A nanobody against lipoprotein spr, substitution by substitution

Our target is lipoprotein spr from Bacteroidales, possibly just one domain of it: MFGLVYRIYRKAYRTQVSRSSEQLKAQSRKVSKSNLQEGDLVFFSNHRSSKRVGHVGIYLKDRKFIHASTGRGVIISSLDEPYYRKHWICGGRVR

Our starting binder is this nanobody, numbered sequentially rather than by an antibody scheme: QVQLVESGGGLVQAGGSLRLSCAASGSISSIALMGWYRQAPGKQRELVAVITSNGLTIYADSVEGRSTISSDNAKNTVYLQLSSLKPEDTAVYYCNAQDASPSSSLPAEQYWGQGTQVTVSS

Predicted starting complex, target first:
């Protein structure tokens, strides 16, 4: 499911973005958690306190985001779940 | 508790079409994602298509261009139109719904239907 963000942005938002999580983060402007809007990217690490991107999702609303999960498919998760709170890096916005 | 009832499966010739339906009932006010997965014998269950409550659609590569997912919010029903069917589309198709409960510290609950068989003959 590496292509989830690429596919949504291409089809729904009609914007080309990198398929690489680190390049996608570099392509985006940083957005704080409190300023997230629908369509913003949310970046997480695989290791607590790391700044290396391991996972990316698309923010929906009410602190929820959609992402691809190995073994669970496309799922909705919350920024306030302990795992995603601890692995948070930043939000990102692409125009 | 959420209950999902699939319908619309069956036997179809290659090149044909089917429309699958999934009706949701119960405590459905916080359902934010619905969609379809499928599982062929001896294979892992795989994504087919999902739709969010705000209308974003996501398709697996294997069905993109040959499928359309849509929703009827008045009926709490999600549809999957499959066209140009191939024998490799033969599988049990499962409806999935995900509850985006206001409780922000817990994982979303997932619900599954019992499945509907789609069989595509050559």
């Amino acid at each position: 499911m590496f292509g989830l963000v690429y596919r949504i942005y291409r089809k729904a938002y009609r914007t080309q973005v990198s398929r690489s999580s680190e390049q996608l983060k570099a392509q985006s402007r940083k957005v704080s958690k409190s300023n997230l809007q629908e369509g913003d990217l949310v970046f997480f690490s695989n290791h607590r306190s790391s700044k290396r991107v391991g996972h990316v999702g698309i923010y929906l609303k009410d602190r929820k985001f959609i992402h691809a999960s190995t073994g669970r498919g496309v799922i909705i998760s919350s920024l306030d779940e302990p795992y995603y709170r601890k692995h948070w890096i930043c939000g990102g916005r692409v125009r | 508790q959420v209950q999902l009832v699939e319908s619309g499966g069956g036997l179809v010739q290659a090149g044909g079409s089917l429309r699958l339906s999934c009706a949701a009932s119960g405590s459905i006010s916080s359902i934010a994602l619905m969609g379809w997965y499928r599982q062929a014998p001896g294979k892992q269950r795989e994504l087919v298509a999902v739709i969010t409550s705000n209308g974003l659609t996501i398709y697996a590569d294997s069905v993109e261009g040959r499928s359309t997912i849509s929703s009827d919010n008045a009926k709490n029903t999600v549809y999957l139109q499959l066209s140009s069917l191939k024998p490799e589309d033969t599988a049990v198709y499962y409806c999935n719904a995900q509850d985006a409960s206001p409780s922000s510290s817990l994982p979303a609950e997932q619900y599954w239907g019992q499945g509907t068989q789609v069989t595509v003959s050559s």

The site on the target includes strand residues G73 to I76, a helical face bearing L4, R7, I8 and Y13, and the acidic residues E38, D80 and E81. The binder meets the strand with CDR1, CDR2, CDR3 and framework Y37, and the helical face with CDR2 and framework D61 and E64. Nothing here is measured in a lab: every structure is computed, and every effect is judged from the modelled interface. All substitutions are in the binder, and each mutant is built on and compared with the current lead, initially the starting design.

We begin with L to E at position 33 in CDR1 and L to T at position 56 in CDR2. The first leucine rests on the target's V74, I75 and I76, the second on its Y13. Predicted binding is greatly reduced, with no reliable docking left to inspect. Burying a charge against that greasy strand is a plausible cause, though the threonine may contribute.

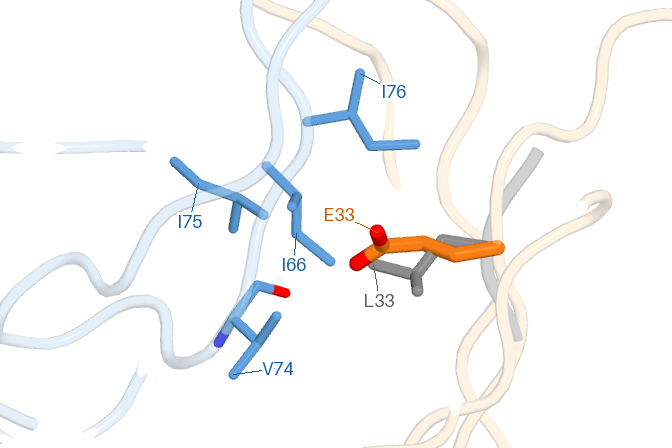
L to E at position 33, overlaid on the earlier pose near target I66 and V74 to I76, with the old side chain gray, the new orange and target residues blue. Throughout, dashed lines are the polar contacts of just the one model drawn; only those that persist from model to model count as bonds in the text.

Now take L to F at position 56, again replacing the partner of Y13, with S to L at position 104 in CDR3, where serine hydrogen-bonds to the target's D80. This pair reduces predicted binding. Phenylalanine reaches Y13, E38 and L60, but leucine cannot bond to D80, and the binder's N54 loses its hydrogen bond to E38. The extra packing may not repay those polar losses.

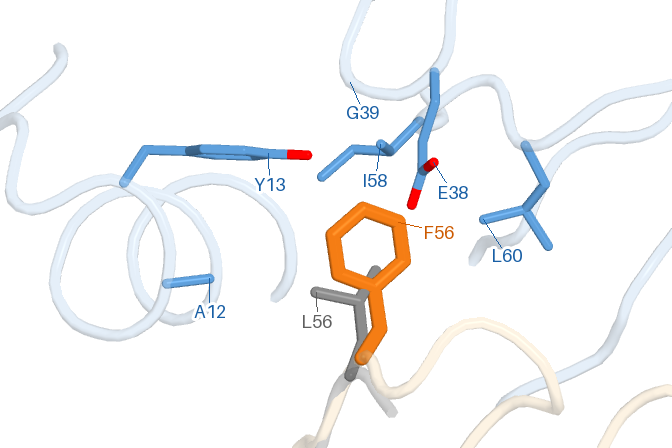
L to F at position 56, with target Y13, E38 and L60.

Next is A to Q at position 32 in CDR1, where alanine only grazes the target's I76. Predicted binding is improved, and this becomes the current lead. Glutamine lies against I76 and hydrogen-bonds to its backbone and to K64, so the longer side chain probably uses space that alanine left empty. Elsewhere, binder E64 gains a salt bridge to R10, while N54 lets go of E38.

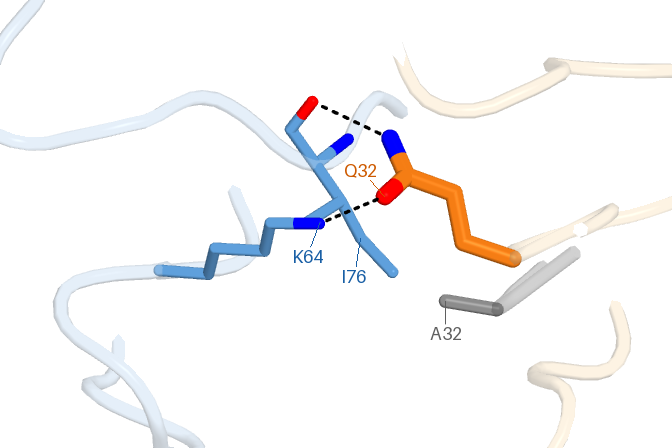
A to Q at position 32, with target K64 and I76.

We then try Q to M at position 32, replacing that partner of K64 and I76, and L to I at position 56, where leucine now touches the target's I8 and I66. The result is reduced predicted binding. Methionine spreads over L60, K61, K64 and I76 without glutamine's hydrogen bonds, isoleucine keeps only I8, and N54 regains E38. We cannot separate the two effects.

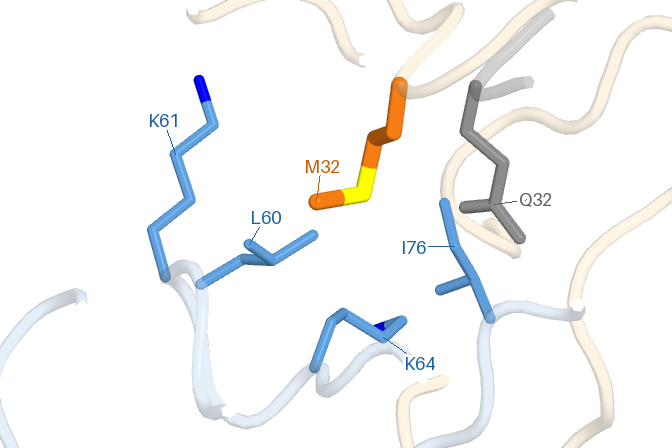
Q to M at position 32, with target L60, K61, K64 and I76.

Consider T to S at position 52 in CDR2, where threonine leans on the target's I76. Removing this one methyl group reduces predicted binding. Serine finds no lasting contact, and the binder's Q32 loses its hold on K64 and I76, which suggests that threonine helps seat the neighbouring loop.

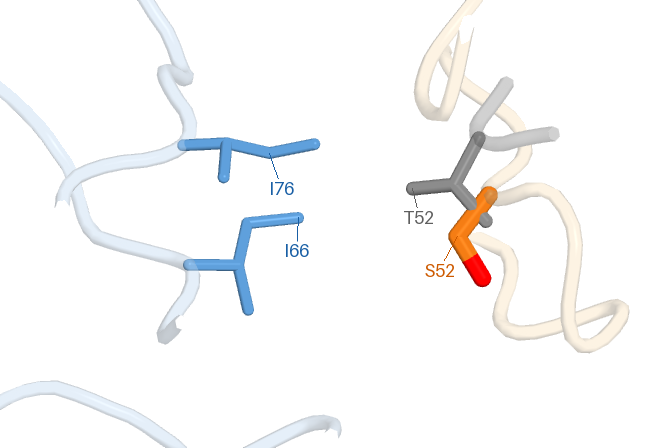
T to S at position 52, with target I66 and I76.

Over in CDR3, we have Q to H at position 110, whose glutamine hydrogen-bonds to the backbone of the target's R72. For this mutant, predicted binding is reduced. Histidine settles on I75 and binder A100 touches K64, but the R72 bond disappears, as do Q32's contacts. In this setting, the new packing seems a poor exchange.

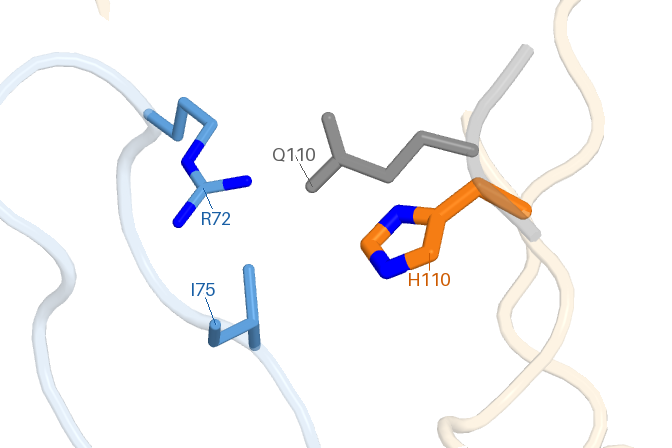
Q to H at position 110, with target R72 and I75.

What about Q to Y at position 32 with T to Y at position 52? Both original residues touch the target's I76, and the glutamine also bonds to K64. Predicted binding is sharply reduced, and the complex has no trustworthy arrangement. Two large rings aimed at the same spot probably crowd it.

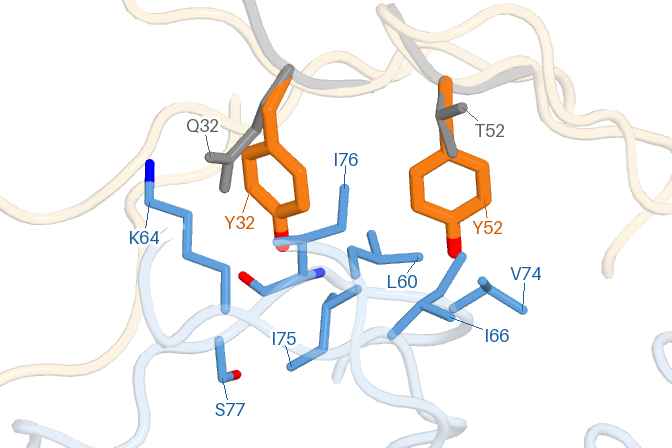
Q to Y at position 32 and T to Y at position 52, overlaid on the earlier pose near target K64, I66 and I76.

Another mutant combines Q to M at position 32, A to L at position 108 in CDR3, and Q to H at position 110. Beforehand, Q32 bonds to the target's K64 and I76, A108 just brushes I76, and Q110 bonds to R72. Together they improve predicted binding, so all three enter the current lead. M32 and L108 both cover K64 and I76, and H110 rests on I75. The binder's L33 also reaches I66, and N54 recovers E38. Methionine and leucine may form a shared hydrophobic cap over I76 and the carbon stem of the lysine. Since M32 and H110 each appeared in a weaker mutant, context seems to matter, but no single substitution can take the credit.

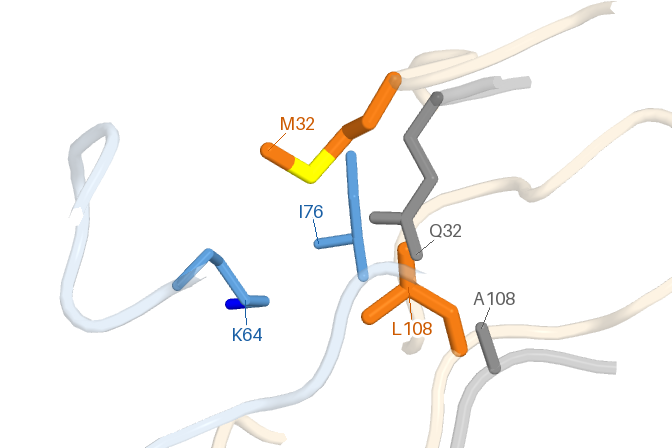
Q to M at position 32 and A to L at position 108, with target K64 and I76.

From here we try M to S at position 32, L to H at position 33 and Q to M at position 98 in CDR3. M32 covers the target's K64 and I76, L33 touches I66 and I76, and Q98 lies along I75 while hydrogen-bonding to the backbone of V74 and I76. We see a large reduction in predicted binding and no dependable pose. Hydrophobic cover and hydrogen-bonding ability are removed together, and either could be responsible.

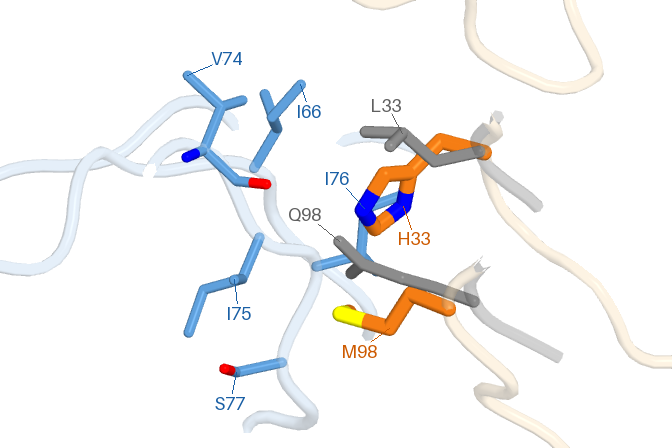
Q to M at position 98 and L to H at position 33, overlaid on the earlier pose near target I66 and V74 to I76.

Then comes M to I at position 32, over the target's K64 and I76, with L to V at position 106 in CDR3, which only skims E81. Predicted binding is reduced. Valine remains peripheral, while isoleucine keeps I76 but misses K64. Among other rearrangements, binder L108 leaves I76 and Q98 loses its bond to V74. A shorter, branched side chain may fit position 32 less well.

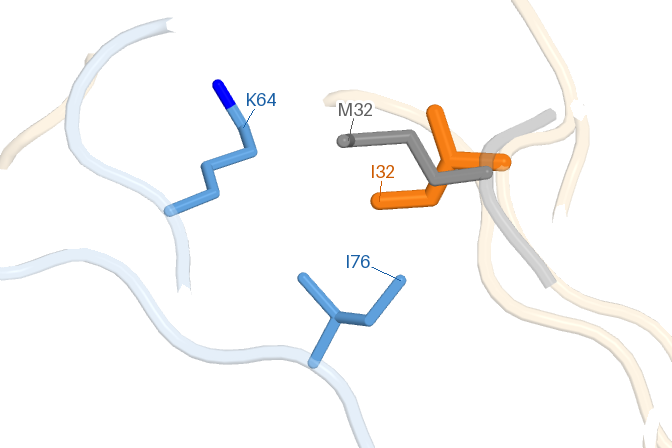
M to I at position 32, with target K64 and I76.

Y to L at position 59 in CDR2 replaces a tyrosine that hardly meets the target's R7. Predicted binding is essentially unchanged, and we keep the current lead. The new hydrogen bond to R7 comes from the binder's backbone, so the side chain probably matters little here.

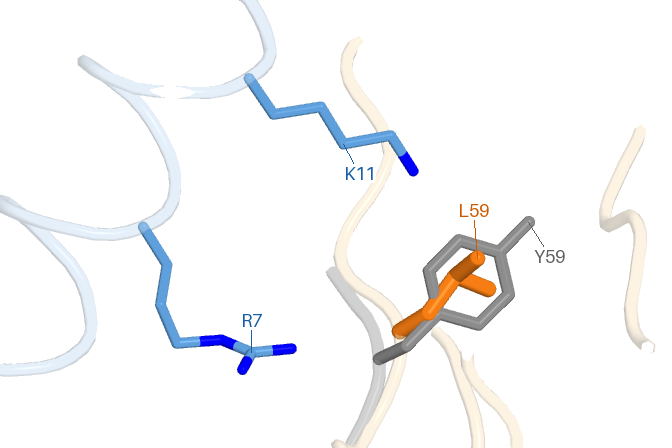
Y to L at position 59, with target R7 and K11.

We turn to L to G at position 33 and L to R at position 56. The former leucine contacts the target's I66 and I76, the latter its I8. Here predicted binding is reduced. Arginine touches F2 and forms a salt bridge with E38, but glycine scarcely reaches I76, and binder Y37 and I58 lose G73 and L4 respectively. A new salt bridge and some nearby packing apparently cannot replace the lost hydrophobic contacts.

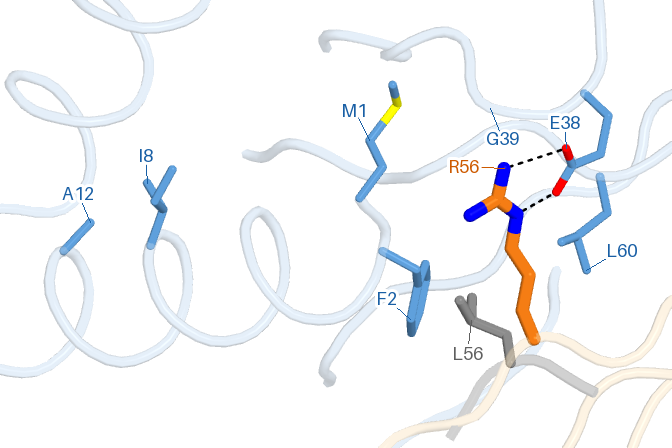
L to R at position 56, with target F2, I8 and E38.

Now Q to V at position 98 stands alone, replacing the glutamine that touches I75 and bonds to the target's backbone on either side. Predicted binding is drastically reduced, and no convincing complex emerges. Valine is short and has no amide to pair with the exposed strand edge. As the only substitution, it makes a strong case that glutamine anchors the interface.

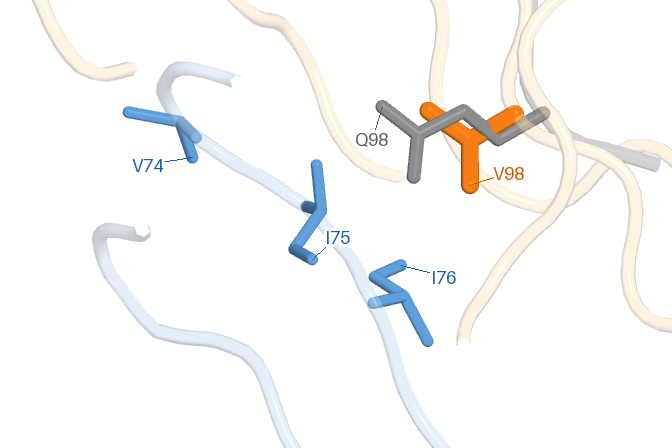
Q to V at position 98, overlaid on the earlier pose beside target V74, I75 and I76.

Take M to F at position 32, N to R at position 54 in CDR2, and L to F at position 108. M32 and L108 share the target's K64 and I76, while N54 bonds to E38. This combination greatly reduces predicted binding. The binder shifts: F32 meets K61 and K64, F108 has no stable partner, and R54 touches E38 without a salt bridge. Binder Y37 also loses its hydrogen bond to V74. The added bulk may be prying the nanobody off the strand.

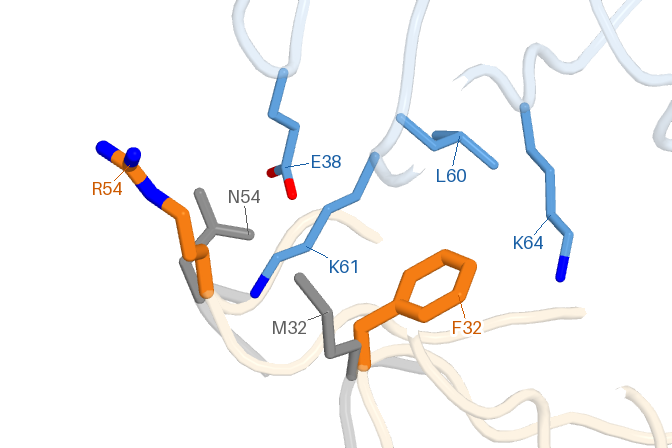
M to F at position 32 and N to R at position 54, with the old binder overlaid on the new pose near target E38, K61 and K64.

Next, T to S at position 52 is paired with L to A at position 108. Threonine now just grazes the target's I66, and leucine covers K64 and I76. Predicted binding is much reduced. Serine only brushes L60, alanine keeps I76 but loses K64, and binder M32 extends toward L60 and K61. This fits a role for leucine in the cap, although the same serine was harmful on its own earlier.

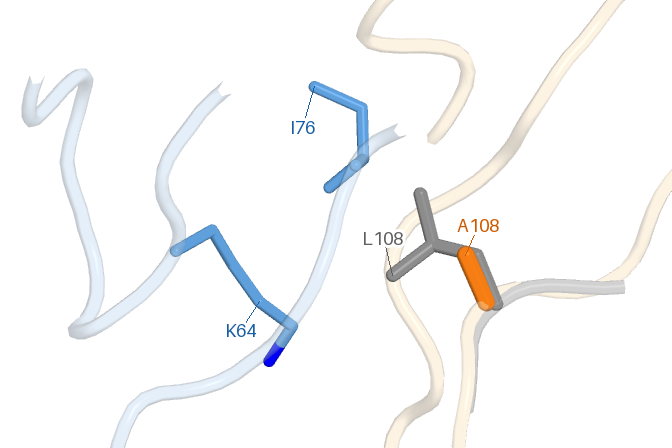
L to A at position 108, with target K64 and I76.

Back in CDR2, we try L to I at position 56 and I to V at position 58. Both originals touch the target's I8, and position 58 also touches L4. Predicted binding is improved, and both substitutions join the current lead. The new residues keep the same partners, and binder L33 loses I66, so the contacts do not explain the gain.

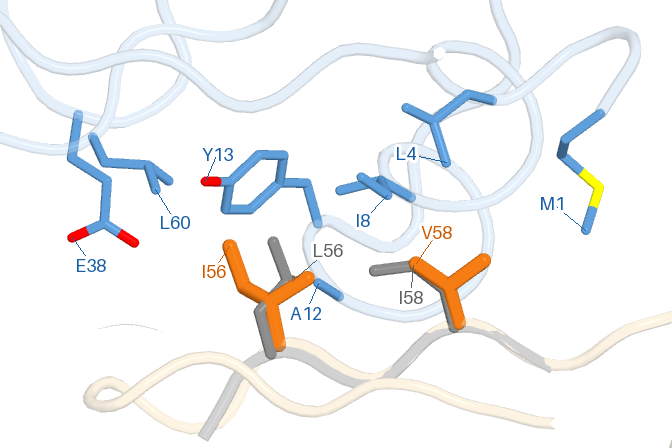
L to I at position 56 and I to V at position 58, with target L4, I8 and Y13.

That mutant is the best overall, carrying M32, I56, V58, L108 and H110. It has a confidently modelled interface, and its predicted binding is greatly improved over the start.

Its sequence is: QVQLVESGGGLVQAGGSLRLSCAASGSISSIMLMGWYRQAPGKQRELVAVITSNGITVYADSVEGRSTISSDNAKNTVYLQLSSLKPEDTAVYYCNAQDASPSSSLPLEHYWGQGTQVTVSS

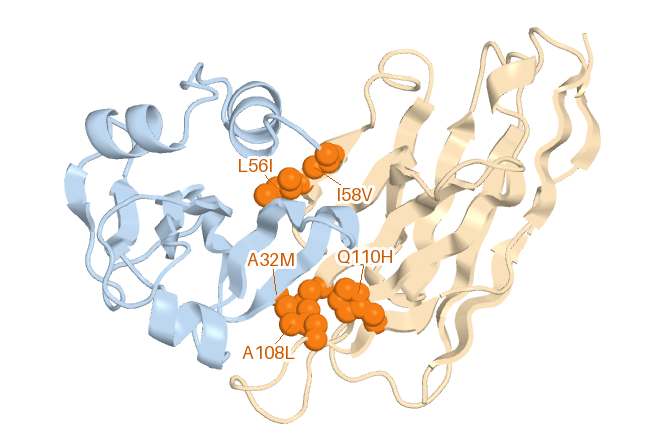
The whole final complex, with the target pale blue, the binder pale orange and side chains that differ from the start as orange spheres.

So what does this target want? Above all, the predictions favor polar partners for the backbone of its V74 to I76 strand, supplied by the binder's Q98 and Y37. Around these they favor nonpolar, nonaromatic side chains: L33 and V50 on the strand, and M32 with L108 over the target's K64 and I76. H110, which finally touches I75 and hydrogen-bonds to R72, is supported only in that company. Threonine is preferred at position 52.

On the helical face, the predictions favor compact branched residues at binder positions 56 and 58, against L4 and I8. Binder D61 and E64 pair with the target's R7 and R10, though neither was varied, and N54 and S104 offer hydrogen bonds to E38 and D80. The predictions argue most clearly against giving up Q98. From combined substitutions, they also warn against a polar residue or glycine at position 33, aromatic bulk at 32, 52 or 108, and shrinking L108.